Mutations in a minibinder against a MobC family relaxosome protein

Target, a MobC family plasmid mobilization relaxosome protein from Betaproteobacteria: MAELKQHPGRTNDDHKFKRNTRFEIKLSEIEYEALIEKWHQSGQHNSMARFARACIFGEEDIVEIHLNNIKQTNIDRLQVAGALGKIGSNFNQIAKQLNSKYDFITAKTLIAELEKIRTELEKISNLNDGE

Starting minibinder, 66 residues: MSEEEKKKEELEKRLRVVEKRLEKAMKRLEEVEGLDEEVKERVKELMENALKEIRYEIRILRILMR

Structure prediction before any mutation:
């Protein structure tokens, strides 16, 4: 089923962007001649495949529309970098609470791992700054 | 390879390091005894949400590098 979704970038499947799916229909001789004439009259397309996709979807390129939706999500990535910073701050707060209340070895091991995660998030923040 | 492409590859590499450390931390949390149940559940939820966010960012980067 070919259904267009508004934000398909949250799917786990990258192969949806590749034209790997085949569909075949049969046309009468008259229908085929009319299709060829319609394609030539369009003047906008170099290939029948491009023309057919434009007729079916009503737009020039479904892949470009999907990429534009992803680019718009990227414009909001400063907000995502803020979310990663909030994650780091929350881990720091939890590590401090655990360290003040618990002093046994397995709790200290967990605290050390939380600090390593915070450090890695700082490295990501520095890359995002691009300075 | 352009400077921008190098930055995207390094970012994905760092996000995957965070992903692995989160998975390790969640395993260690299950092994810790003596934590209040409310504290343990709060930390677990925080880690699970962080892991989902990190995996989403990796997914977006891979799409953008096509």
């Amino acid at each position: 089923m070919a259904e267009l979704k508004q934000h398909p970038g949250r799917t786990n499947d990258d192969h949806k962007f590749k034209r790997n799916t085949r569909f075949e229909i049969k046309l009468s001789e008259i229908e085929y001649e009319a299709l060829i004439e319609k394609w030539h009259q369009s003047g906008q397309h170099n290939s029948m495949a491009r023309f057919a996709r434009a007729c079916i979807f009503g737009e020039e390129d479904i892949v470009e529309i999907h990429l534009n939706n992803i680019k718009q999500t990227n414009i909001d990535r400063l907000q995502v970098a803020g979310a990663l910073g909030k994650i780091g701050s929350n881990f720091n707060q939890i590590a401090k609470q655990l360290n003040s209340k618990y002093d046994f070895i397995t709790a200290k091991t967990l605290i050390a791992e939380l600090e390593k995660i915070r450090t890695e998030l700082e490295k990501i923040s520095n890359l995002n700054d691009g300075e | 390879m352009s400077e921008e492409e190098k930055k995207k590859e390094e970012l994905e590499k760092r996000l995957r390091v965070v992903e692995k450390r989160l998975e390790k931390a969640m395993k260690r949390l299950e092994e810790v005894e003596g934590l209040d149940e409310e504290v343990k559940e709060r930390v677990k939820e925080l880690m699970e949400n962080a892991l989902k966010e990190i995996r989403y960012e990796i997914r977006i980067l891979r799409i953008l590098m096509r």

The site is a largely helical surface in the C-terminal half of the target. Binder helix 1 lies along target residues T109 to L127, helix 2 runs from around Q97 to N74, and the connecting loop sits near K101 to T106. All structures here are computational predictions, and every outcome is calculated from the modelled interface, not measured. Each design is built on and compared with the working design, the best so far, and its mutations are carried forward only if it ranks better.

1. R21M/A25Y/D36P is predicted to impair binding. In helix 1, Y25 fills out a barely used position, packing against target L110, E113, L114 and I117 and hydrogen bonding to the L110 backbone. However, M21 gives up the salt bridge to target E113, and P36 loses the loop's salt bridge to target K101 and hydrogen bonds to Y102. The pose shifts, and these losses may outweigh the new packing.

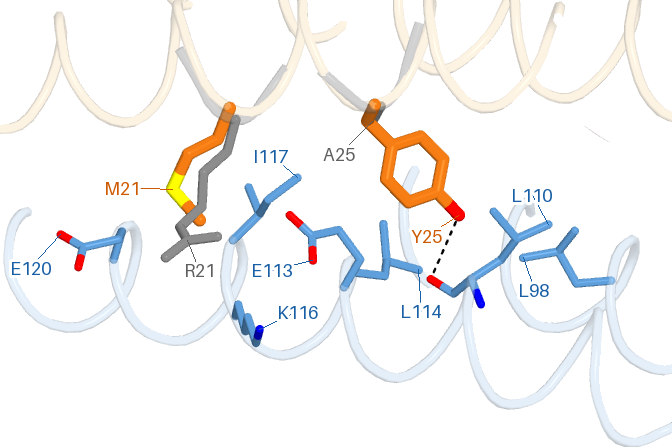
R21M and A25Y, old side chains in gray and new in orange, with target residues including L110, E113 and I117 in blue. Here and below, any dashes link polar atoms that lie close in one sampled model; the text goes by what most predictions agree on, which may be fewer bonds.

2. D36P/E53N/E57I/L61V ranks better and becomes the working design. In helix 2, I57 trades a salt bridge with target R77 for packing on V80, A83 and L84. Covering this nonpolar patch is a plausible source of the gain, though the pose also shifts and no mutation is isolated. N53 stays against target I87, P36 rests on target Y102, and V61 makes no lasting contact.

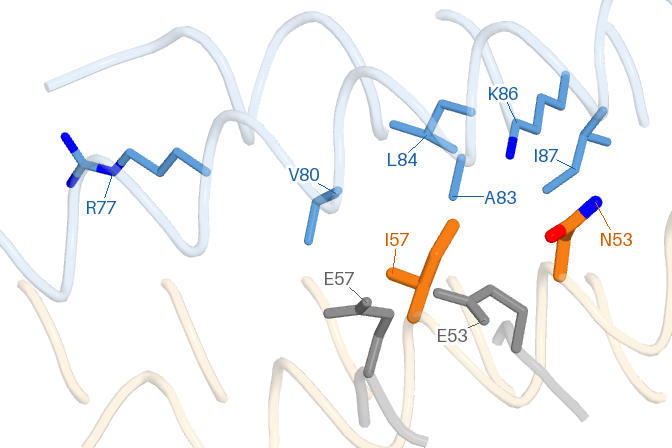
E57I and E53N with target R77, V80, A83, L84 and I87.

3. P36F/I57L/I60L is predicted to bind much more weakly. F36 and L57 keep their predecessors' partners, while L60 loosens its hold on target V80. Elsewhere, binder K7 leaves target L127 and binder R42 loses its hydrogen bond to target Q93. Isoleucine's branching may fit better here, but the contacts hardly explain so large a drop.

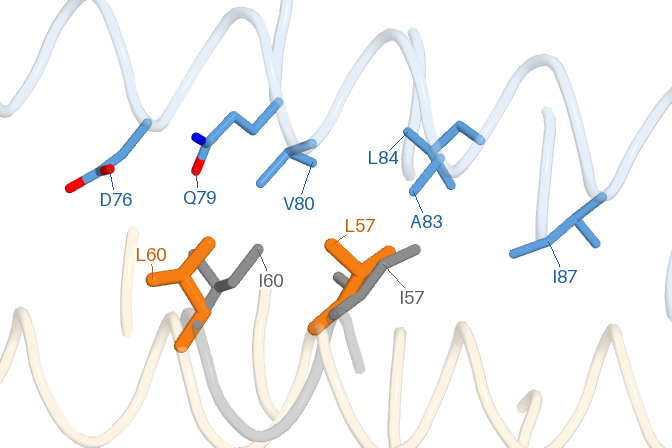
I57L and I60L with target Q79, V80, A83 and L84.

4. L11Y/A50L ranks far worse, and no reliable bound arrangement is predicted. In the working design, L11 lies on target L127 and N128, and A50 sits against target F91. Both replacements are larger, so crowding at either position could keep the helices from seating.

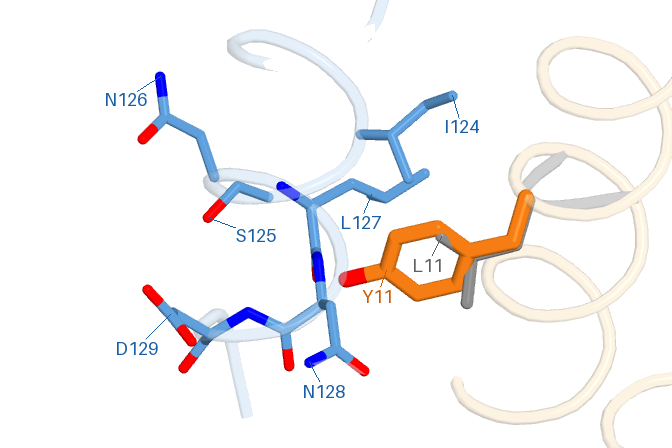
L11Y laid onto the working design's pose, near target I124, L127 and N128.

5. K7R/L11M is predicted to improve binding, and both mutations are retained. R7 keeps the hydrogen bond to the target L127 backbone and remains near the like-charged R77. M11 covers target L127 and N128 as leucine did, and binder R14 gains packing on target K123. Flexible methionine may settle more easily here, although the contacts change too little to show a cause.

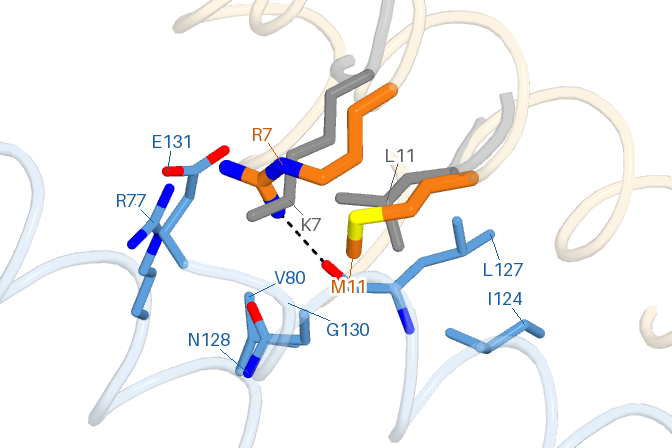
K7R and L11M with target R77, L127 and N128.

6. A25Y/V32A/A50S is predicted to be advantageous and gives the new working design. Y25 again hydrogen bonds to the target L110 backbone and packs on L110, E113 and L114. S50 stays small but adds a hydrogen bond to target N90, as does the neighboring binder N49. These gains appear to offset weaker loop packing by A32 and the loss of binder R21's salt bridge to target E113. A25Y also appears in design 1, so its value may depend on the surrounding sequence and pose.

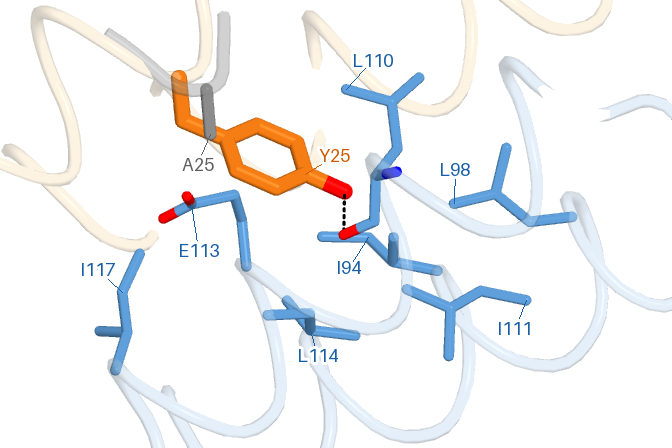
A25Y with target L110, E113, L114 and I117.

7. R7N/L15Y/L29F is predicted to bind more weakly. Y15 reaches target L121 as well as I124, and F29 packs more firmly on target L110. Yet the shorter N7 loses touch with the target, and binder E10 and M11 also come off target L127. Release of this end of helix 1 may cost more than the aromatic rings supply.

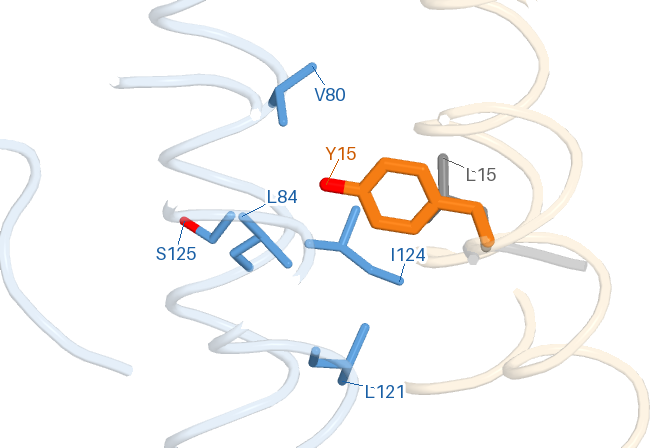
L15Y with target L121 and I124.

8. R7H/N49W/S50Y is predicted to be severely damaging, with no dependable model of the complex. The mutations replace the arginine on target L127 and both small side chains that hydrogen bond to target N90. As in design 4, position 50 is enlarged, suggesting little room there, though neither design tests this alone.

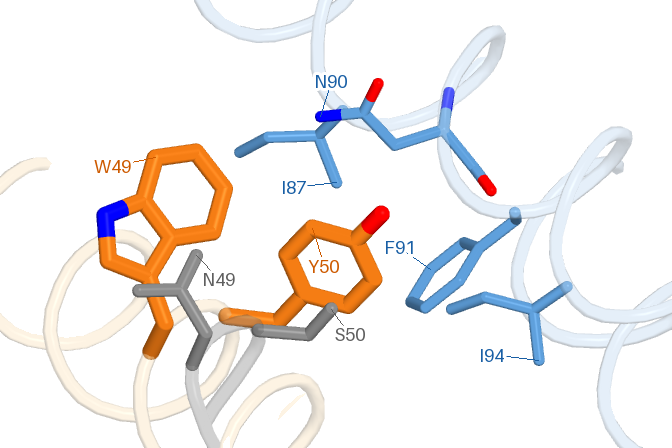
S50Y and N49W with target I87, N90, F91 and I94.

9. With M11A/L46H/N49H/I54Y, predicted binding is greatly impaired. Both histidines lose the hydrogen bonds to target N90 made by the L46 backbone and by N49. A11 only grazes target L127, and Y54, despite its size, only grazes target I87. Simultaneous loosening along both helices probably explains the scale of the loss.

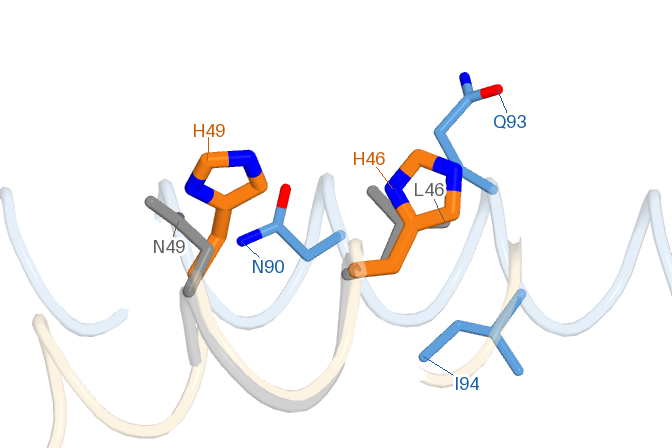
L46H and N49H with target N90, Q93 and I94.

10. I54F/Y56W/I60L ranks worse. F54 extends from target I87 to L121 and I124, and W56 adds target Q79. Meanwhile L60 loses target D76, binder V18 leaves target L121, and binder N53 leaves target A83 and K86. The larger rings may displace their neighbors instead of filling empty space.

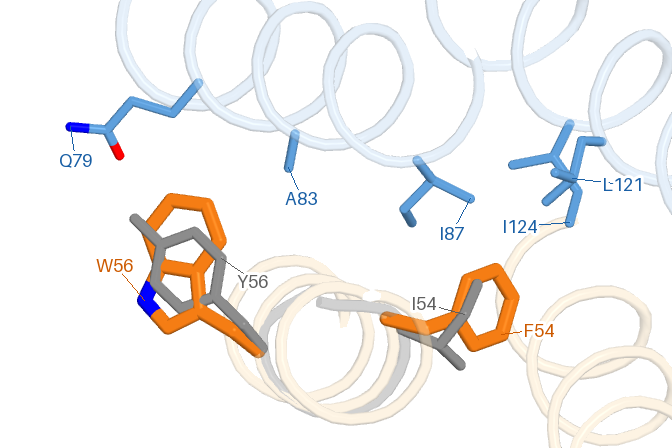
I54F and Y56W with target Q79, A83, I87, L121 and I124.

11. M11E/L22F/A32R/E33S is predicted to impair binding. F22 adds target L114 to its partners, and R32 forms a salt bridge with target D103 and a hydrogen bond with T106. Against this, S33 loses a backbone hydrogen bond to target T106. Charged E11 is a poor match for target L127 and scarcely reaches it, while binder R7 and E10 also let go, possibly the larger cost.

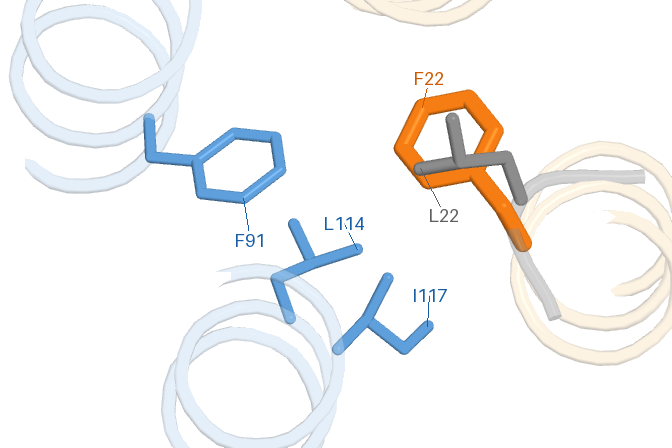
L22F with target F91, L114 and I117.

12. For L15I/L35Y/L46M, weaker binding is predicted. In the loop, Y35 hydrogen bonds to the target backbone at L98, D103 and A107. However, I15 largely withdraws from target I124, M46 loses its hold on target N90, and binder R7 leaves target L127. A better-attached loop apparently does not compensate for looser helices.

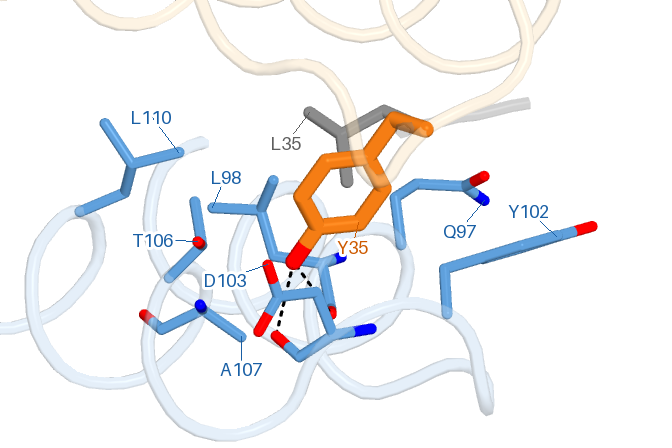
L35Y with target L98, Y102, D103, T106 and A107.

13. V17K/V43L is predicted to be tolerated, ranking about level with the working design, which is kept. K17 only brushes target E120 and forms no salt bridge. L43 preserves the nonpolar contact with target I94 and L98 and adds Q97, without evident benefit.

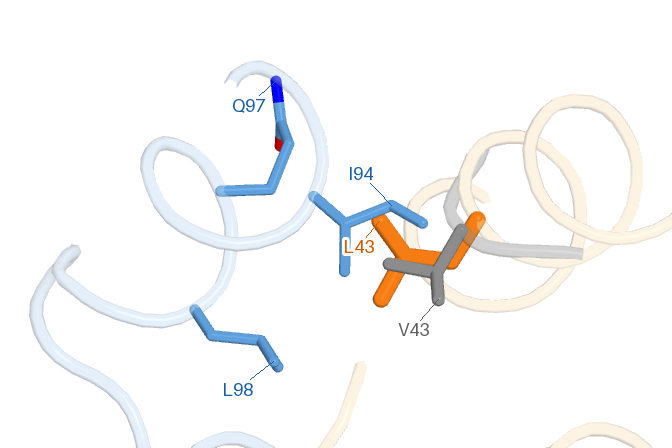
V43L with target I94, Q97 and L98.

14. V43L/N49D leaves predicted binding essentially unchanged and is not adopted. L43 repeats its contacts from design 13. D49, similar in size to asparagine and also a hydrogen-bond acceptor, keeps the bond to target N90, which may explain why its charge is accommodated.

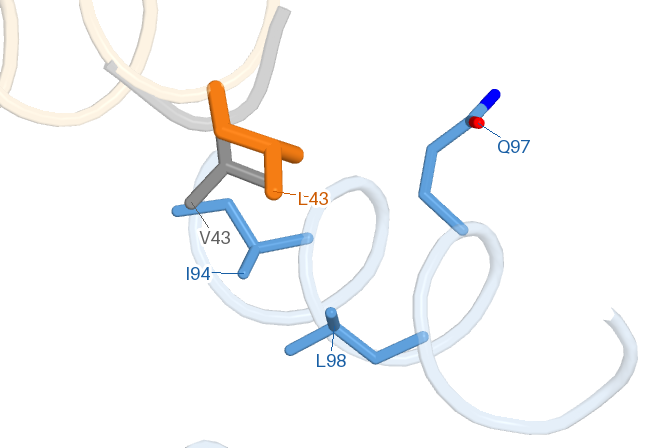
V43L beside target I94, Q97 and L98.

15. M11V/V18F/L64R ranks worse. F18 spreads across target I87, F91, I117, E120, L121 and I124, where valine met only L121, and R64 gains a salt bridge to target D76. The only evident loss is that V11 no longer reaches target N128. The contacts leave the result unexplained, although F18 could be too tight a fit.

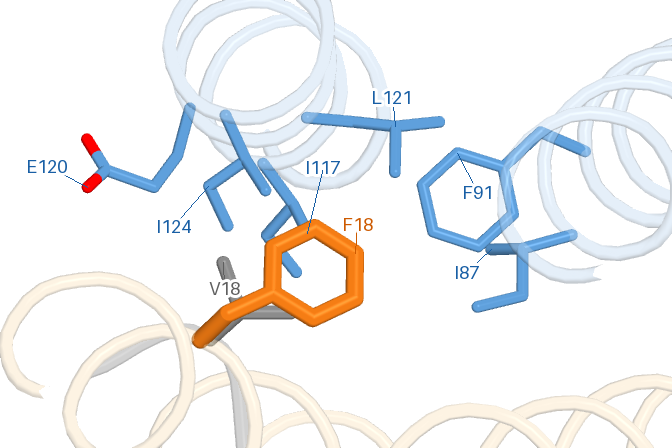
V18F with target I87, F91, I117, E120, L121 and I124.

16. R21M/K44V/M47I/N53E ranks about the same, so the working design stands. E53 adds a salt bridge to target K86, and M21 packs along target K116, I117 and E120. Conversely, I47 loses target F91 and scarcely meets I94, and binder L46 and N49 lose their hydrogen bonds to target N90. Position 44 remains out of contact. Gains and losses seem to cancel.

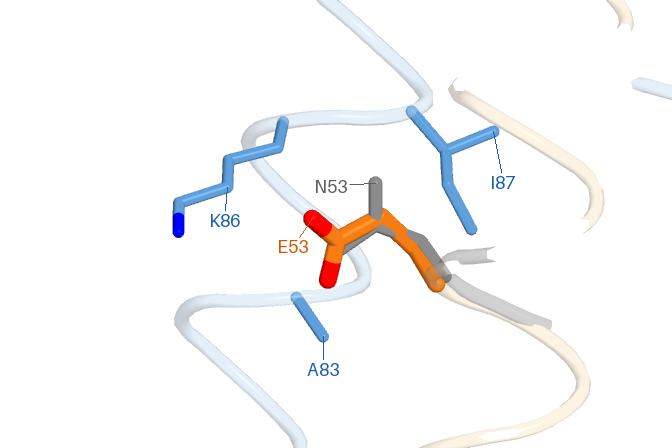
N53E with target A83, K86 and I87.

17. E4M/Y25M/L29I/I54Y is predicted to be damaging. M4 forfeits a salt bridge with target R77. M25 still packs on target L110 and L114 but lacks the hydroxyl that bonded to the L110 backbone. I29 packs on target L110 and Y54 stays on target I87, apparently too little to make up for the lost polar contacts.

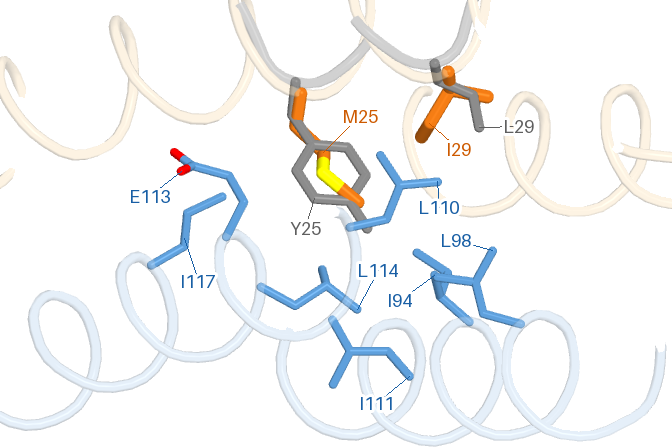
Y25M and L29I with target L110, E113, L114 and I117.

The best overall is design 6, which carries K7R/L11M/A25Y/V32A/D36P/A50S/E53N/E57I/L61V. It ranks far better than the start, and its interface is predicted with confidence.

Final sequence: MSEEEKRKEEMEKRLRVVEKRLEKYMKRLEEAEGLPEEVKERVKELMENSLKNIRYIIRIVRILMR

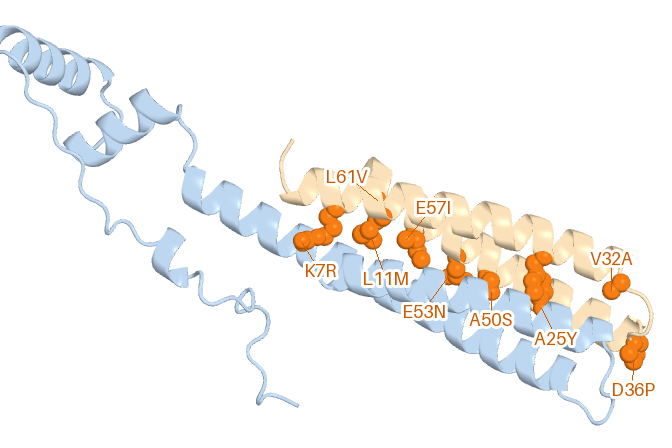
The whole final complex, with the target in pale blue, the binder in pale orange and side chains that differ from the start as orange spheres.

Because mutations come in groups, the preferences at single positions are inferences. The predictions favor a binder that covers the target's nonpolar helical faces with mostly medium-sized hydrophobic side chains. In helix 2, binder I57 and I60 cover the patch around target V80, I54 meets I87, and V43, L46 and M47 cover the stretch from F91 to L98, with valine or leucine acceptable at position 43. In helix 1, binder L15, V18 and L22 meet target I124, L121 and I117, while a long basic residue at position 7 and methionine at 11 hold the end near target L127.

Polar groups are favored where they have a close partner: binder Y25 at the target L110 backbone, and a small serine at 50 with asparagine or aspartate at 49 beside target N90. The predictions argue against bulk at positions 49 and 50, aromatic rings at 54, leucine at 60, and short or charged residues at 11. Extra rings or salt bridges elsewhere bring no predicted gain in designs that loosen the contacts at target N90 or L127.